Target: L1 transposable element RRM domain-containing protein, from Cypriniformes.

Target sequence: MYSSTNMSKMEKRKERSDNVIDSSMDVHDYAASASNECDYSTTPLPDTPSKPPAQKKGKILNSDELADSAIISTLSALINNRSDALEGMISANAIKIEELKQTIDFVCAEVKDLQKNVKDVNVRLKAQERLGGANETRISDLERYSRRWNLRLFGVPETYKENIRSEVIRVCGETYPEARSKYPDAVDSVHRLGKGGDNTRPRAIIMQFTSRVVRDALWKAAKKSQFLKNNNLRFAEDLTSSDRERRRILWPKVKEARAAGKSAYYIGARAFIDGIEISP

Starting minibinder: MELTDQQIDMFIEMGIDYYQKDSISQFTDEQIEQMADQIGVDFWPDEPDEGARAVAAAFRRARAAS

A model of the two together, with the target as the first chain:
Amino acid sequence: MYSSTNMSKMEKRKERSDNVIDSSMDVHDYAASASNECDYSTTPLPDTPSKPPAQKKGKILNSDELADSAIISTLSALINNRSDALEGMISANAIKIEELKQTIDFVCAEVKDLQKNVKDVNVRLKAQERLGGANETRISDLERYSRRWNLRLFGVPETYKENIRSEVIRVCGETYPEARSKYPDAVDSVHRLGKGGDNTRPRAIIMQFTSRVVRDALWKAAKKSQFLKNNNLRFAEDLTSSDRERRRILWPKVKEARAAGKSAYYIGARAFIDGIEISP
Amino acid sequence: MELTDQQIDMFIEMGIDYYQKDSISQFTDEQIEQMADQIGVDFWPDEPDEGARAVAAAFRRARAAS
């Protein structure tokens, strides 16, 4: 990369003084003739004497000498006027180039500042994404914890003006008779889930227990209950939307494992294949 | 395997509640397969694949009829 020398020389020569053009059309070859615009101008005129020469009386310039002197004077004026105009244009361009350089320097500084700000914003964005992820996990954990007192019940027919609480207490007592006397107090709140007015199928019932011990015993008993099977009823855990989404993400692996004859099941948001927890 | 109408209604109710839908017509094929597999494992642990196929078929018939 040995072209850089040419660039250095070019910049140094741009700082040359402007007074060279005035009196020296016989300029040494400073490469001032690098300006090709002077090609059609004739050479400079000779210096004019400060006083007339001592003529031997009566030396009268003939019409040819006067005409030659006038031509030289006219051409000299034309050359000087064009040279001055070119100097003015070069000077004006030099000023514009300097203003452009200053503007470019300012813009480059602003670009560097913007690049720094973008980098900082990206760092802060990444930190906020991490915090958002951690907060979502905490919210899901709290939501899951609060739902540990709940069960869902499916298959209970809807009737006009039904007493859902009485029916739920009856179903709980038939599912696990050992705790039958506890359910009137242990079942805190009960209601149908979903939008009302759709009577095509019975909506799920959600119940909240006052005691997790009572809820857990019922849940365990429900898995083996012949009463539930005979009456087409089903208890289920109150899964969070996060738990359901996690199961959806894990489903392809669970499906493949079951097709291969392996034991695959869910516990909450987690899936297990042959007793080993899997990840997406 | 033959499913009773009551079983089919309960399984559709479970799916509607699980996916927070208004009707079975809104189930995607993936949702049908996933829900049917979970029901198969839960209700027929000895023959979960046969149960899952029966439930999935019932879901597809119900979706097509709605």

All structures and binding outcomes here were computed, not measured.

The first trial looked at p.Gln34Arg in the binder, and the prediction was much weaker binding. Gln34, in helix 2, had rested against target Trp251. The variant could not be placed reliably, so its contacts were unknown, but a positive charge plausibly suited this arginine-rich target helix poorly. The starting design remained the incumbent.

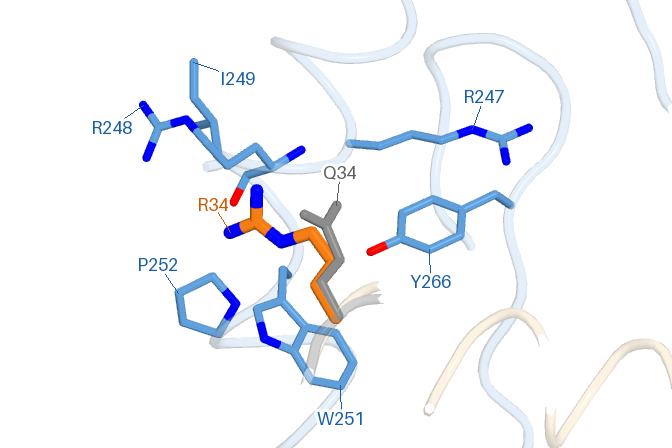
The p.Gln34Arg change overlaid on the earlier pose, with the old side chain gray, the new one orange, and target residues including Arg247 and Trp251 blue. Dashes in these pictures mark polar contacts in a single prediction; only those that persist from model to model count as bonds in the text.

The binder was altered by p.Glu13Asp/p.Tyr18Phe/p.Glu33Asp/p.Asp42Ser, and its predicted grip loosened greatly. Binder Glu13 had hydrogen-bonded to the backbone of target Ala204, while binder Tyr18 met target Arg244 and binder Asp42 paired with target Arg234. No dependable pose emerged. A shorter reach at 13 or the lost charge at 42 could have hurt, but neither was tested alone.

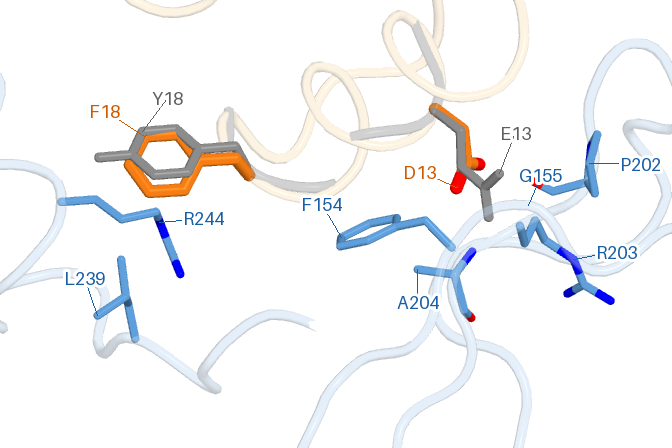
The p.Glu13Asp/p.Tyr18Phe changes on the earlier pose, with target Ala204 and Arg244.

When introduced into the incumbent, p.Glu13Asp/p.Glu30Tyr/p.Asp42Gln/p.Ala62Leu severely impaired modelled binding and left the docking uncertain. Binder Glu30 had touched target Trp251, whereas binder Ala62 had no regular partner. Shortening Glu13 and neutralizing Asp42 were again suspects, though the four effects could not be separated.

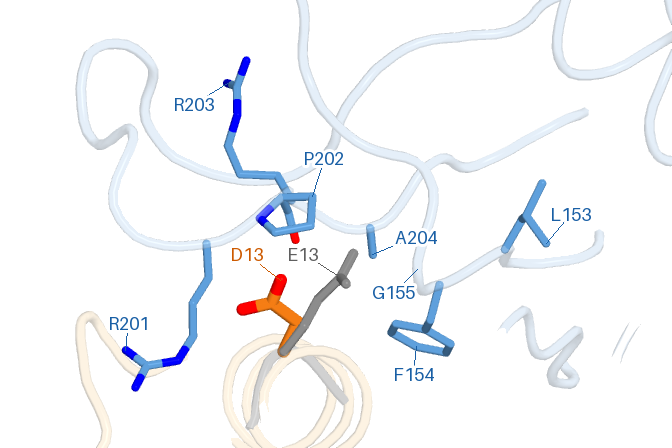
The p.Glu13Asp change on the earlier pose, beside target Pro202, Arg203 and Ala204.

Next came p.Ile12Glu/p.Met14Ile/p.Glu30Trp/p.Val41Trp, predicted to reduce binding. In helix 1, binder Ile12 had leaned on target Arg201, and binder Met14 on target Phe154 and Arg234. In helix 2, Glu30 and Val41 had met target Trp251 and Arg258, respectively. Two bulky tryptophans may have crowded that face, but there was no reliable pose to check.

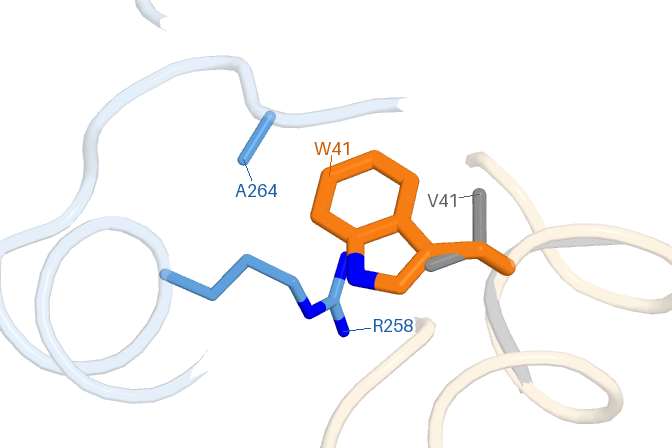
The p.Val41Trp change on the earlier pose, near target Arg258 and Ala264.

With p.Gln7Val/p.Glu13Leu/p.Asp17Arg/p.Gln20Leu, the computed grip became far looser, and the binder found no convincing placement. Its Asp17 had formed a salt bridge with target Arg152, so arginine there probably turned attraction into repulsion. Leucine at 13 also could not supply a side-chain hydrogen bond to target Ala204. Either might have contributed.

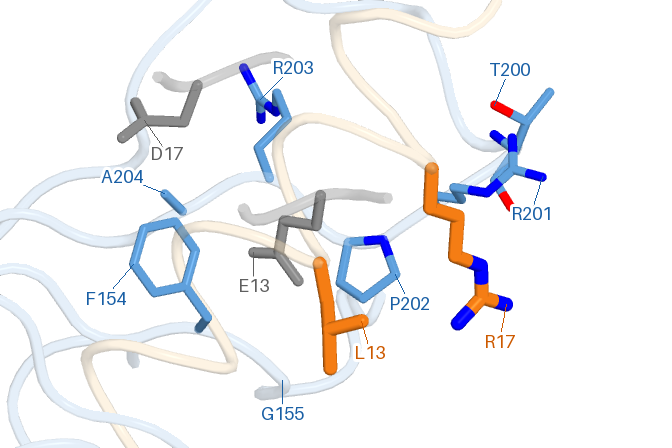
The p.Glu13Leu/p.Asp17Arg changes on the earlier pose, with target Phe154, Arg203 and Ala204.

Introduced alone, p.Asp9Glu impaired predicted binding. Binder Asp9, in helix 1, had made a salt bridge to target Arg201. Glutamate kept the charge and added just one methylene, yet the pose became uncertain. The contacts did not explain this loss.

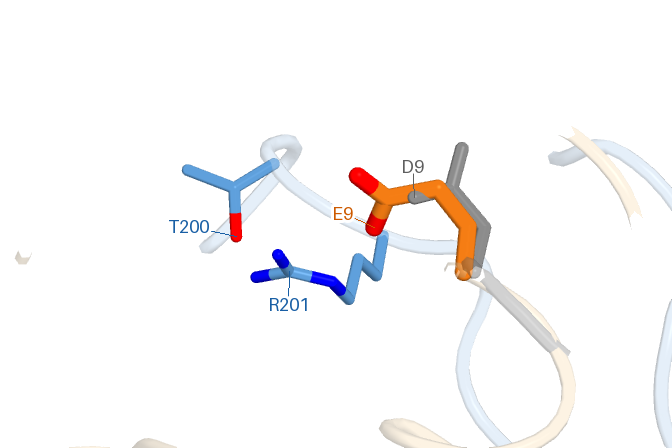
The p.Asp9Glu change on the earlier pose, beside target Thr200 and Arg201.

For p.Gln20Glu, the prediction was enhanced binding. Gln20, in a binder loop, had only grazed target Arg244, and the similarly sized glutamate formed a salt bridge with it, the likely source of the gain. Elsewhere, target Arg201 switched its salt bridge from binder Asp9 to Glu13, and binder Asp17 lost contact with target Ala204. This variant became the incumbent.

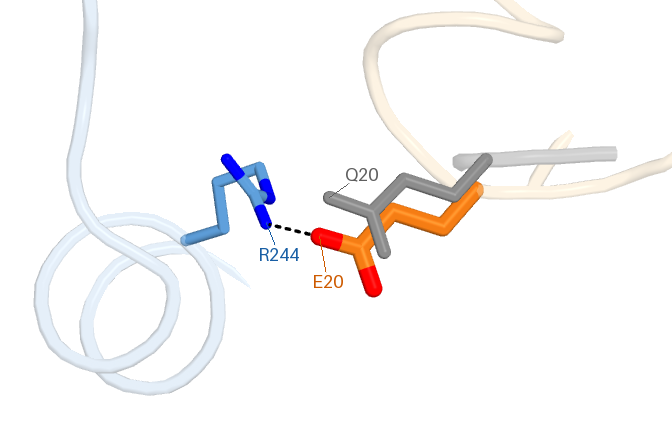
The p.Gln20Glu change with target Arg244.

The new incumbent was altered by p.Glu13Tyr, which loosened its modelled grip. The tyrosine lay against target Phe154, Arg201, Arg203 and Ala204 and hydrogen-bonded to the Ala204 backbone, but the salt bridge to Arg201 was gone. Binder Asp17 also lost its packing against target Arg152. Apparently the ring's contacts could not make up for the charge.

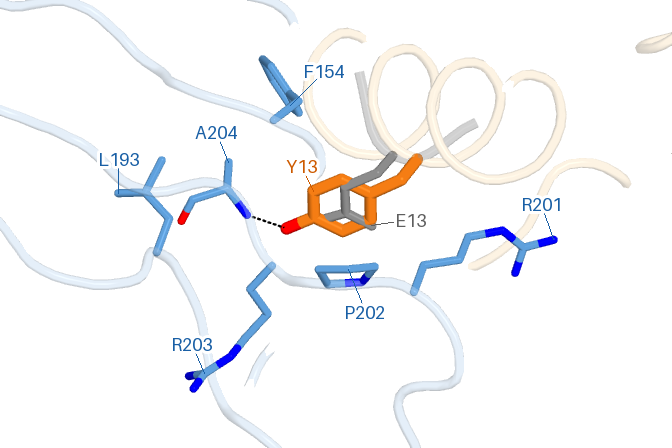
The p.Glu13Tyr change among target Phe154, Arg201, Arg203 and Ala204.

Introducing p.Met10Leu/p.Asp17Pro/p.Tyr18Trp/p.Gln38Leu greatly impaired predicted binding, with no trustworthy pose. Binder Met10 had nestled among target Phe154, Gly155, Asn232 and Leu233, and binder Gln38 had hydrogen-bonded to target Arg247. Proline at 17 removed the acid facing target Arg152 and may have distorted helix 1, although its share of the loss was unknown.

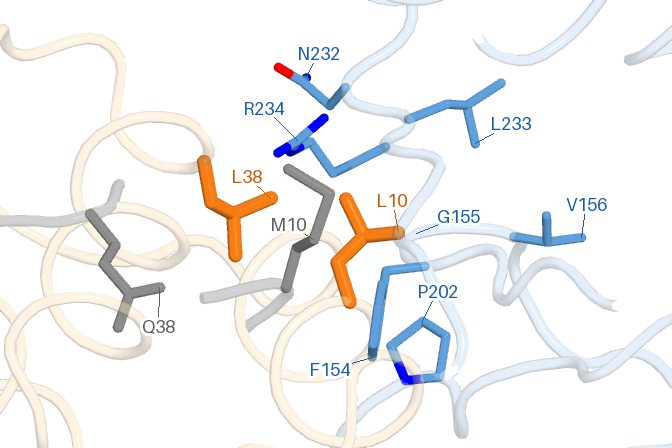
The p.Met10Leu/p.Gln38Leu changes on the earlier pose, with target Phe154, Asn232 and Arg234.

The trial of p.Phe43Met returned a prediction of stronger binding. Both residues, in binder helix 2, lay against target Arg234, so the contacts offered no clear explanation. Flexible methionine perhaps fitted along the arginine more easily than a rigid ring. Met43 joined Glu20 in the incumbent.

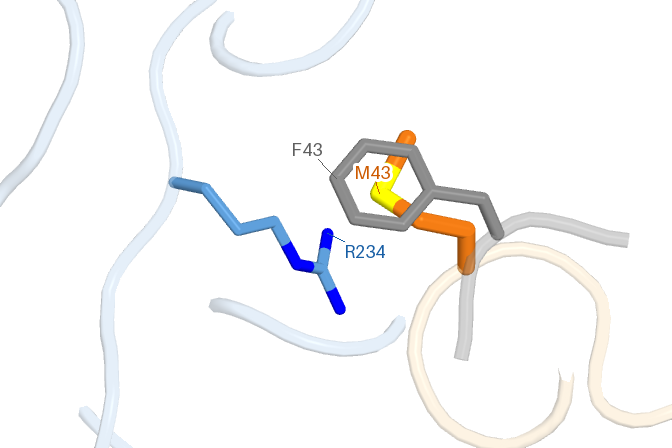
The p.Phe43Met change beside target Arg234.

After p.Glu13Phe, the binder's expected grip was far weaker, and its placement was unresolved. Glu13 had contacted target Phe154 and Arg203 while pairing with Arg201. Phenylalanine offered neither that charge nor tyrosine's hydroxyl, suggesting that this site needed a polar group as well as packing.

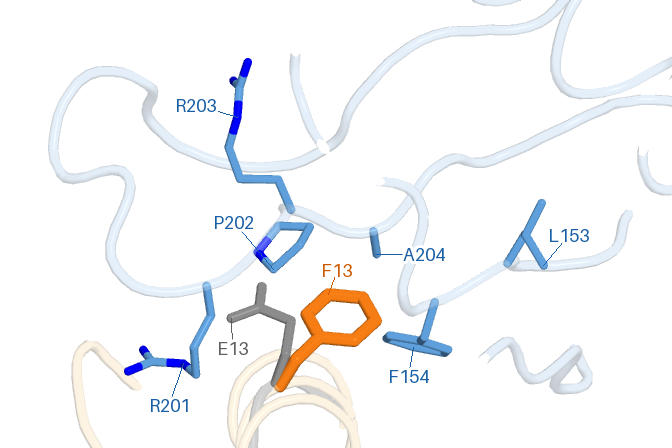
The p.Glu13Phe change on the earlier pose, near target Phe154, Arg201 and Arg203.

When introduced, p.Pro48Asp had essentially no effect on predicted binding. Pro48, in binder helix 3, had touched target Arg258. Aspartate found no lasting partner, while binder Gln34 gained a hydrogen bond to target Tyr266. The proline contact seemed either dispensable or compensated for, and the change was not kept.

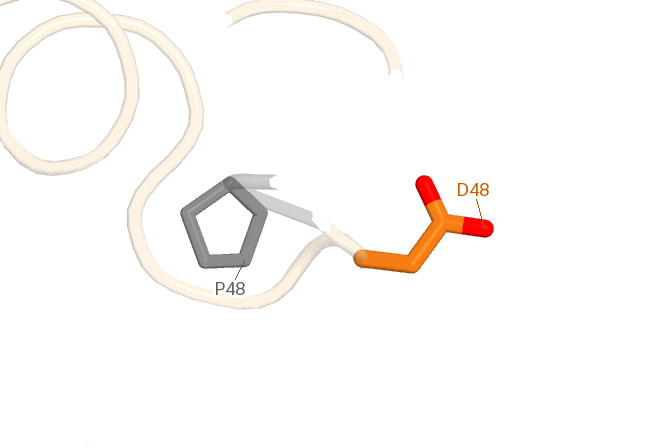
The p.Pro48Asp change, with the old binder overlaid on the new pose and no target residue close enough to draw.

Next was p.Asp9Glu/p.Glu13Arg/p.Asp42Glu/p.Asp49Glu, computed to reduce binding sharply. The binder's three aspartates had met target Arg201, Arg234 and Arg258, respectively, and each grew longer while staying acidic. Position 13 reversed its charge opposite target Arg201. Repulsion there was a reasonable guess, but no dependable pose supported it.

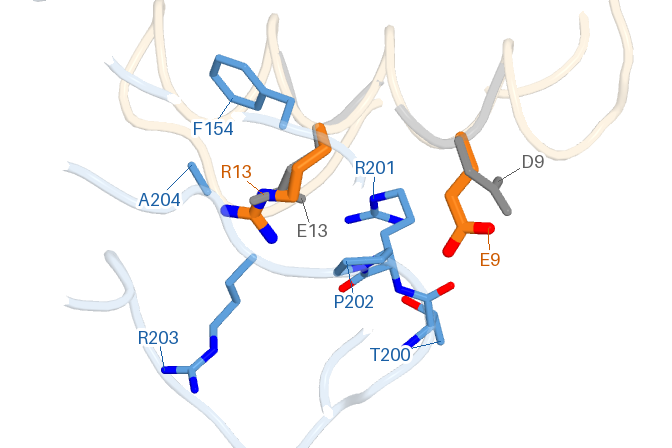
The p.Asp9Glu/p.Glu13Arg changes on the earlier pose, with target Arg201 and Arg203.

The binder was altered by p.Asp37Asn/p.Val41Leu/p.Met43Asp/p.Trp44Tyr, and its predicted hold weakened greatly. At binder position 37, a salt bridge to target Arg258 became a hydrogen bond. Binder Leu41 packed against that arginine, Asp43 traded packing for a salt bridge with target Arg234, and binder position 44 still had no steady partner. Losing the charge at 37 or the nonpolar side chain at 43 may have outweighed the new contacts.

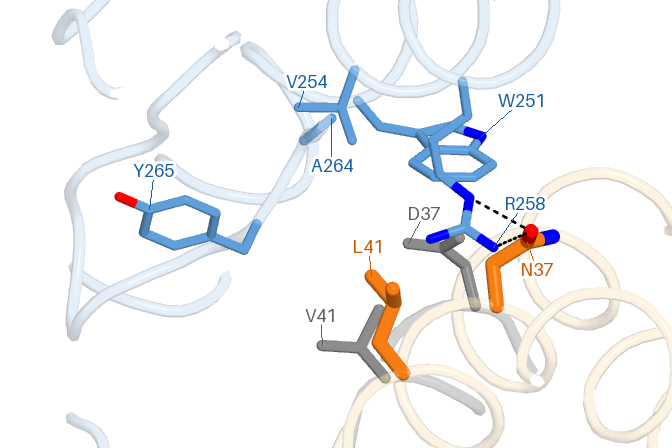
The p.Asp37Asn/p.Val41Leu changes near target Trp251 and Arg258.

Put into the incumbent, p.Glu13Asp/p.Ile16Phe/p.Tyr18His/p.Glu33His badly impaired modelled binding and left no reliable pose. Binder Glu13 and Glu33 had formed salt bridges with target Arg201 and Lys255, and binder Tyr18 had lain against target Arg244. Shortening one acid, removing another and shrinking the ring could each have cost something.

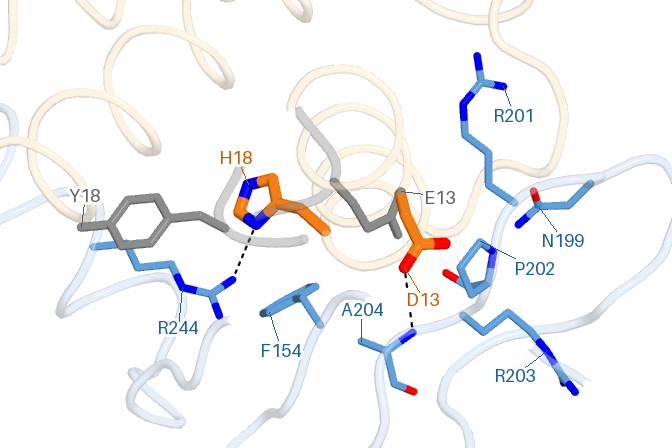
The p.Glu13Asp/p.Tyr18His changes on the earlier pose, with target Arg201 and Arg244.

For p.Ile16Leu/p.Ile24Pro/p.Ser25Ala/p.Gln38Asn, the prediction was improved binding. Binder Gln38 had engaged target Arg247 and Tyr266, and the shorter asparagine hydrogen-bonded to target Arg258 instead. Binder position 16 still only brushed target Arg201. Loop positions 24 and 25 stayed clear of steady contact, though proline may have stiffened the loop. Binder Tyr18, Glu20 and Val41 gained packing against target Leu239, Arg244 and Arg258, respectively, while binder Asp37 lost its packing against Arg258. No single change could be credited, and all four were carried forward.

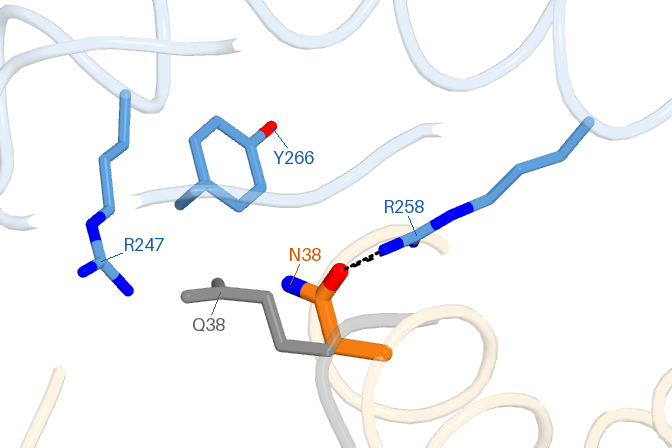
The p.Gln38Asn change with target Arg247, Arg258 and Tyr266.

With p.Gln6Tyr/p.Ile12Val/p.Met14Lys/p.Ile39Val, the computed grip loosened drastically, and the docking became uncertain. Binder Gln6 had hydrogen-bonded to target Asn232, and binder Met14 had rested on target Phe154 and Arg234. Losing the amide or putting lysine beside an arginine might have been responsible, but the two valines could not be ruled out. The incumbent stood.

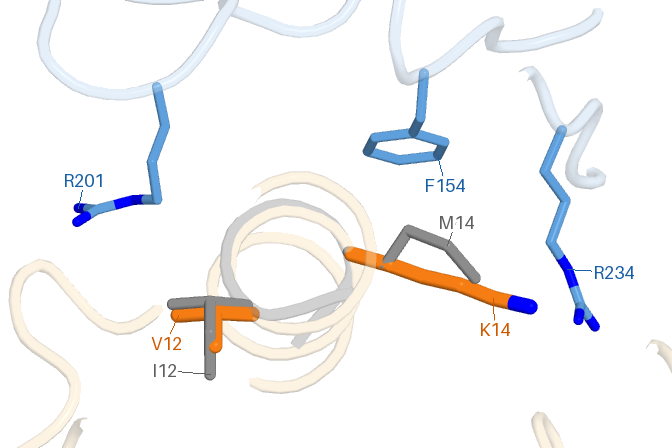
The p.Ile12Val/p.Met14Lys changes on the earlier pose, near target Phe154, Arg201 and Arg234.

The best design overall carried p.Ile16Leu/p.Gln20Glu/p.Ile24Pro/p.Ser25Ala/p.Gln38Asn/p.Phe43Met. It was predicted to bind far better than the start, with a confidently modelled interface.

Final sequence: MELTDQQIDMFIEMGLDYYEKDSPAQFTDEQIEQMADNIGVDMWPDEPDEGARAVAAAFRRARAAS

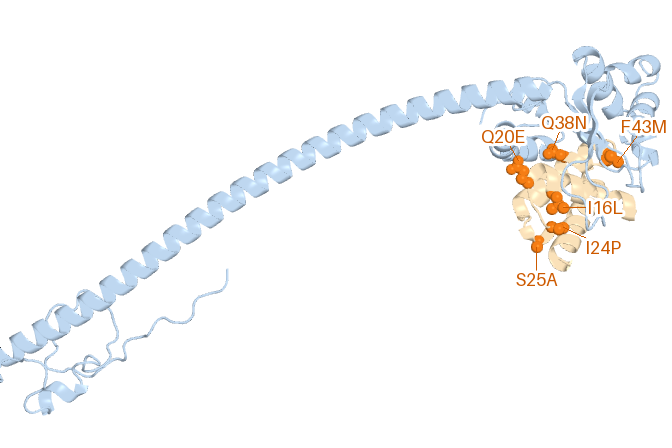
The whole final complex, with the target pale blue, the binder pale orange, and side chains that differ from the start as orange spheres.

The predictions favored a binder that met this target's basic surface with well-placed acids. Binder Glu13, Asp17, Glu20, Glu33, Asp37 and Asp42 paired with target Arg201, Arg152, Arg244, Lys255, Arg258 and Arg234, respectively. Single changes supported the glutamates at 13 and 20, while the case for the others rested on contacts and combined changes.

Alongside those charges, the favored design kept flexible, nonpolar Met10 and Met14 over target Phe154, aromatic Tyr18 against target Leu239 and Arg244, and neutral Gln34 on target Trp251. The binder's amides Gln6 and Asn38 hydrogen-bonded to target Asn232 and Arg258. Methionine was preferred to phenylalanine at 43, although its contact in the final model was a backbone hydrogen bond to target Lys229.

The predictions argued against aromatics at binder position 13, arginine at 34 and even the conservative glutamate at 9. Less directly, they disfavored positive charges at 13, 14 or 17, proline within helix 1, and neutralizing the paired acids. Extra negative charge was not enough by itself: the added acid that improved predicted binding sat where a neutral side chain already just reached a target arginine.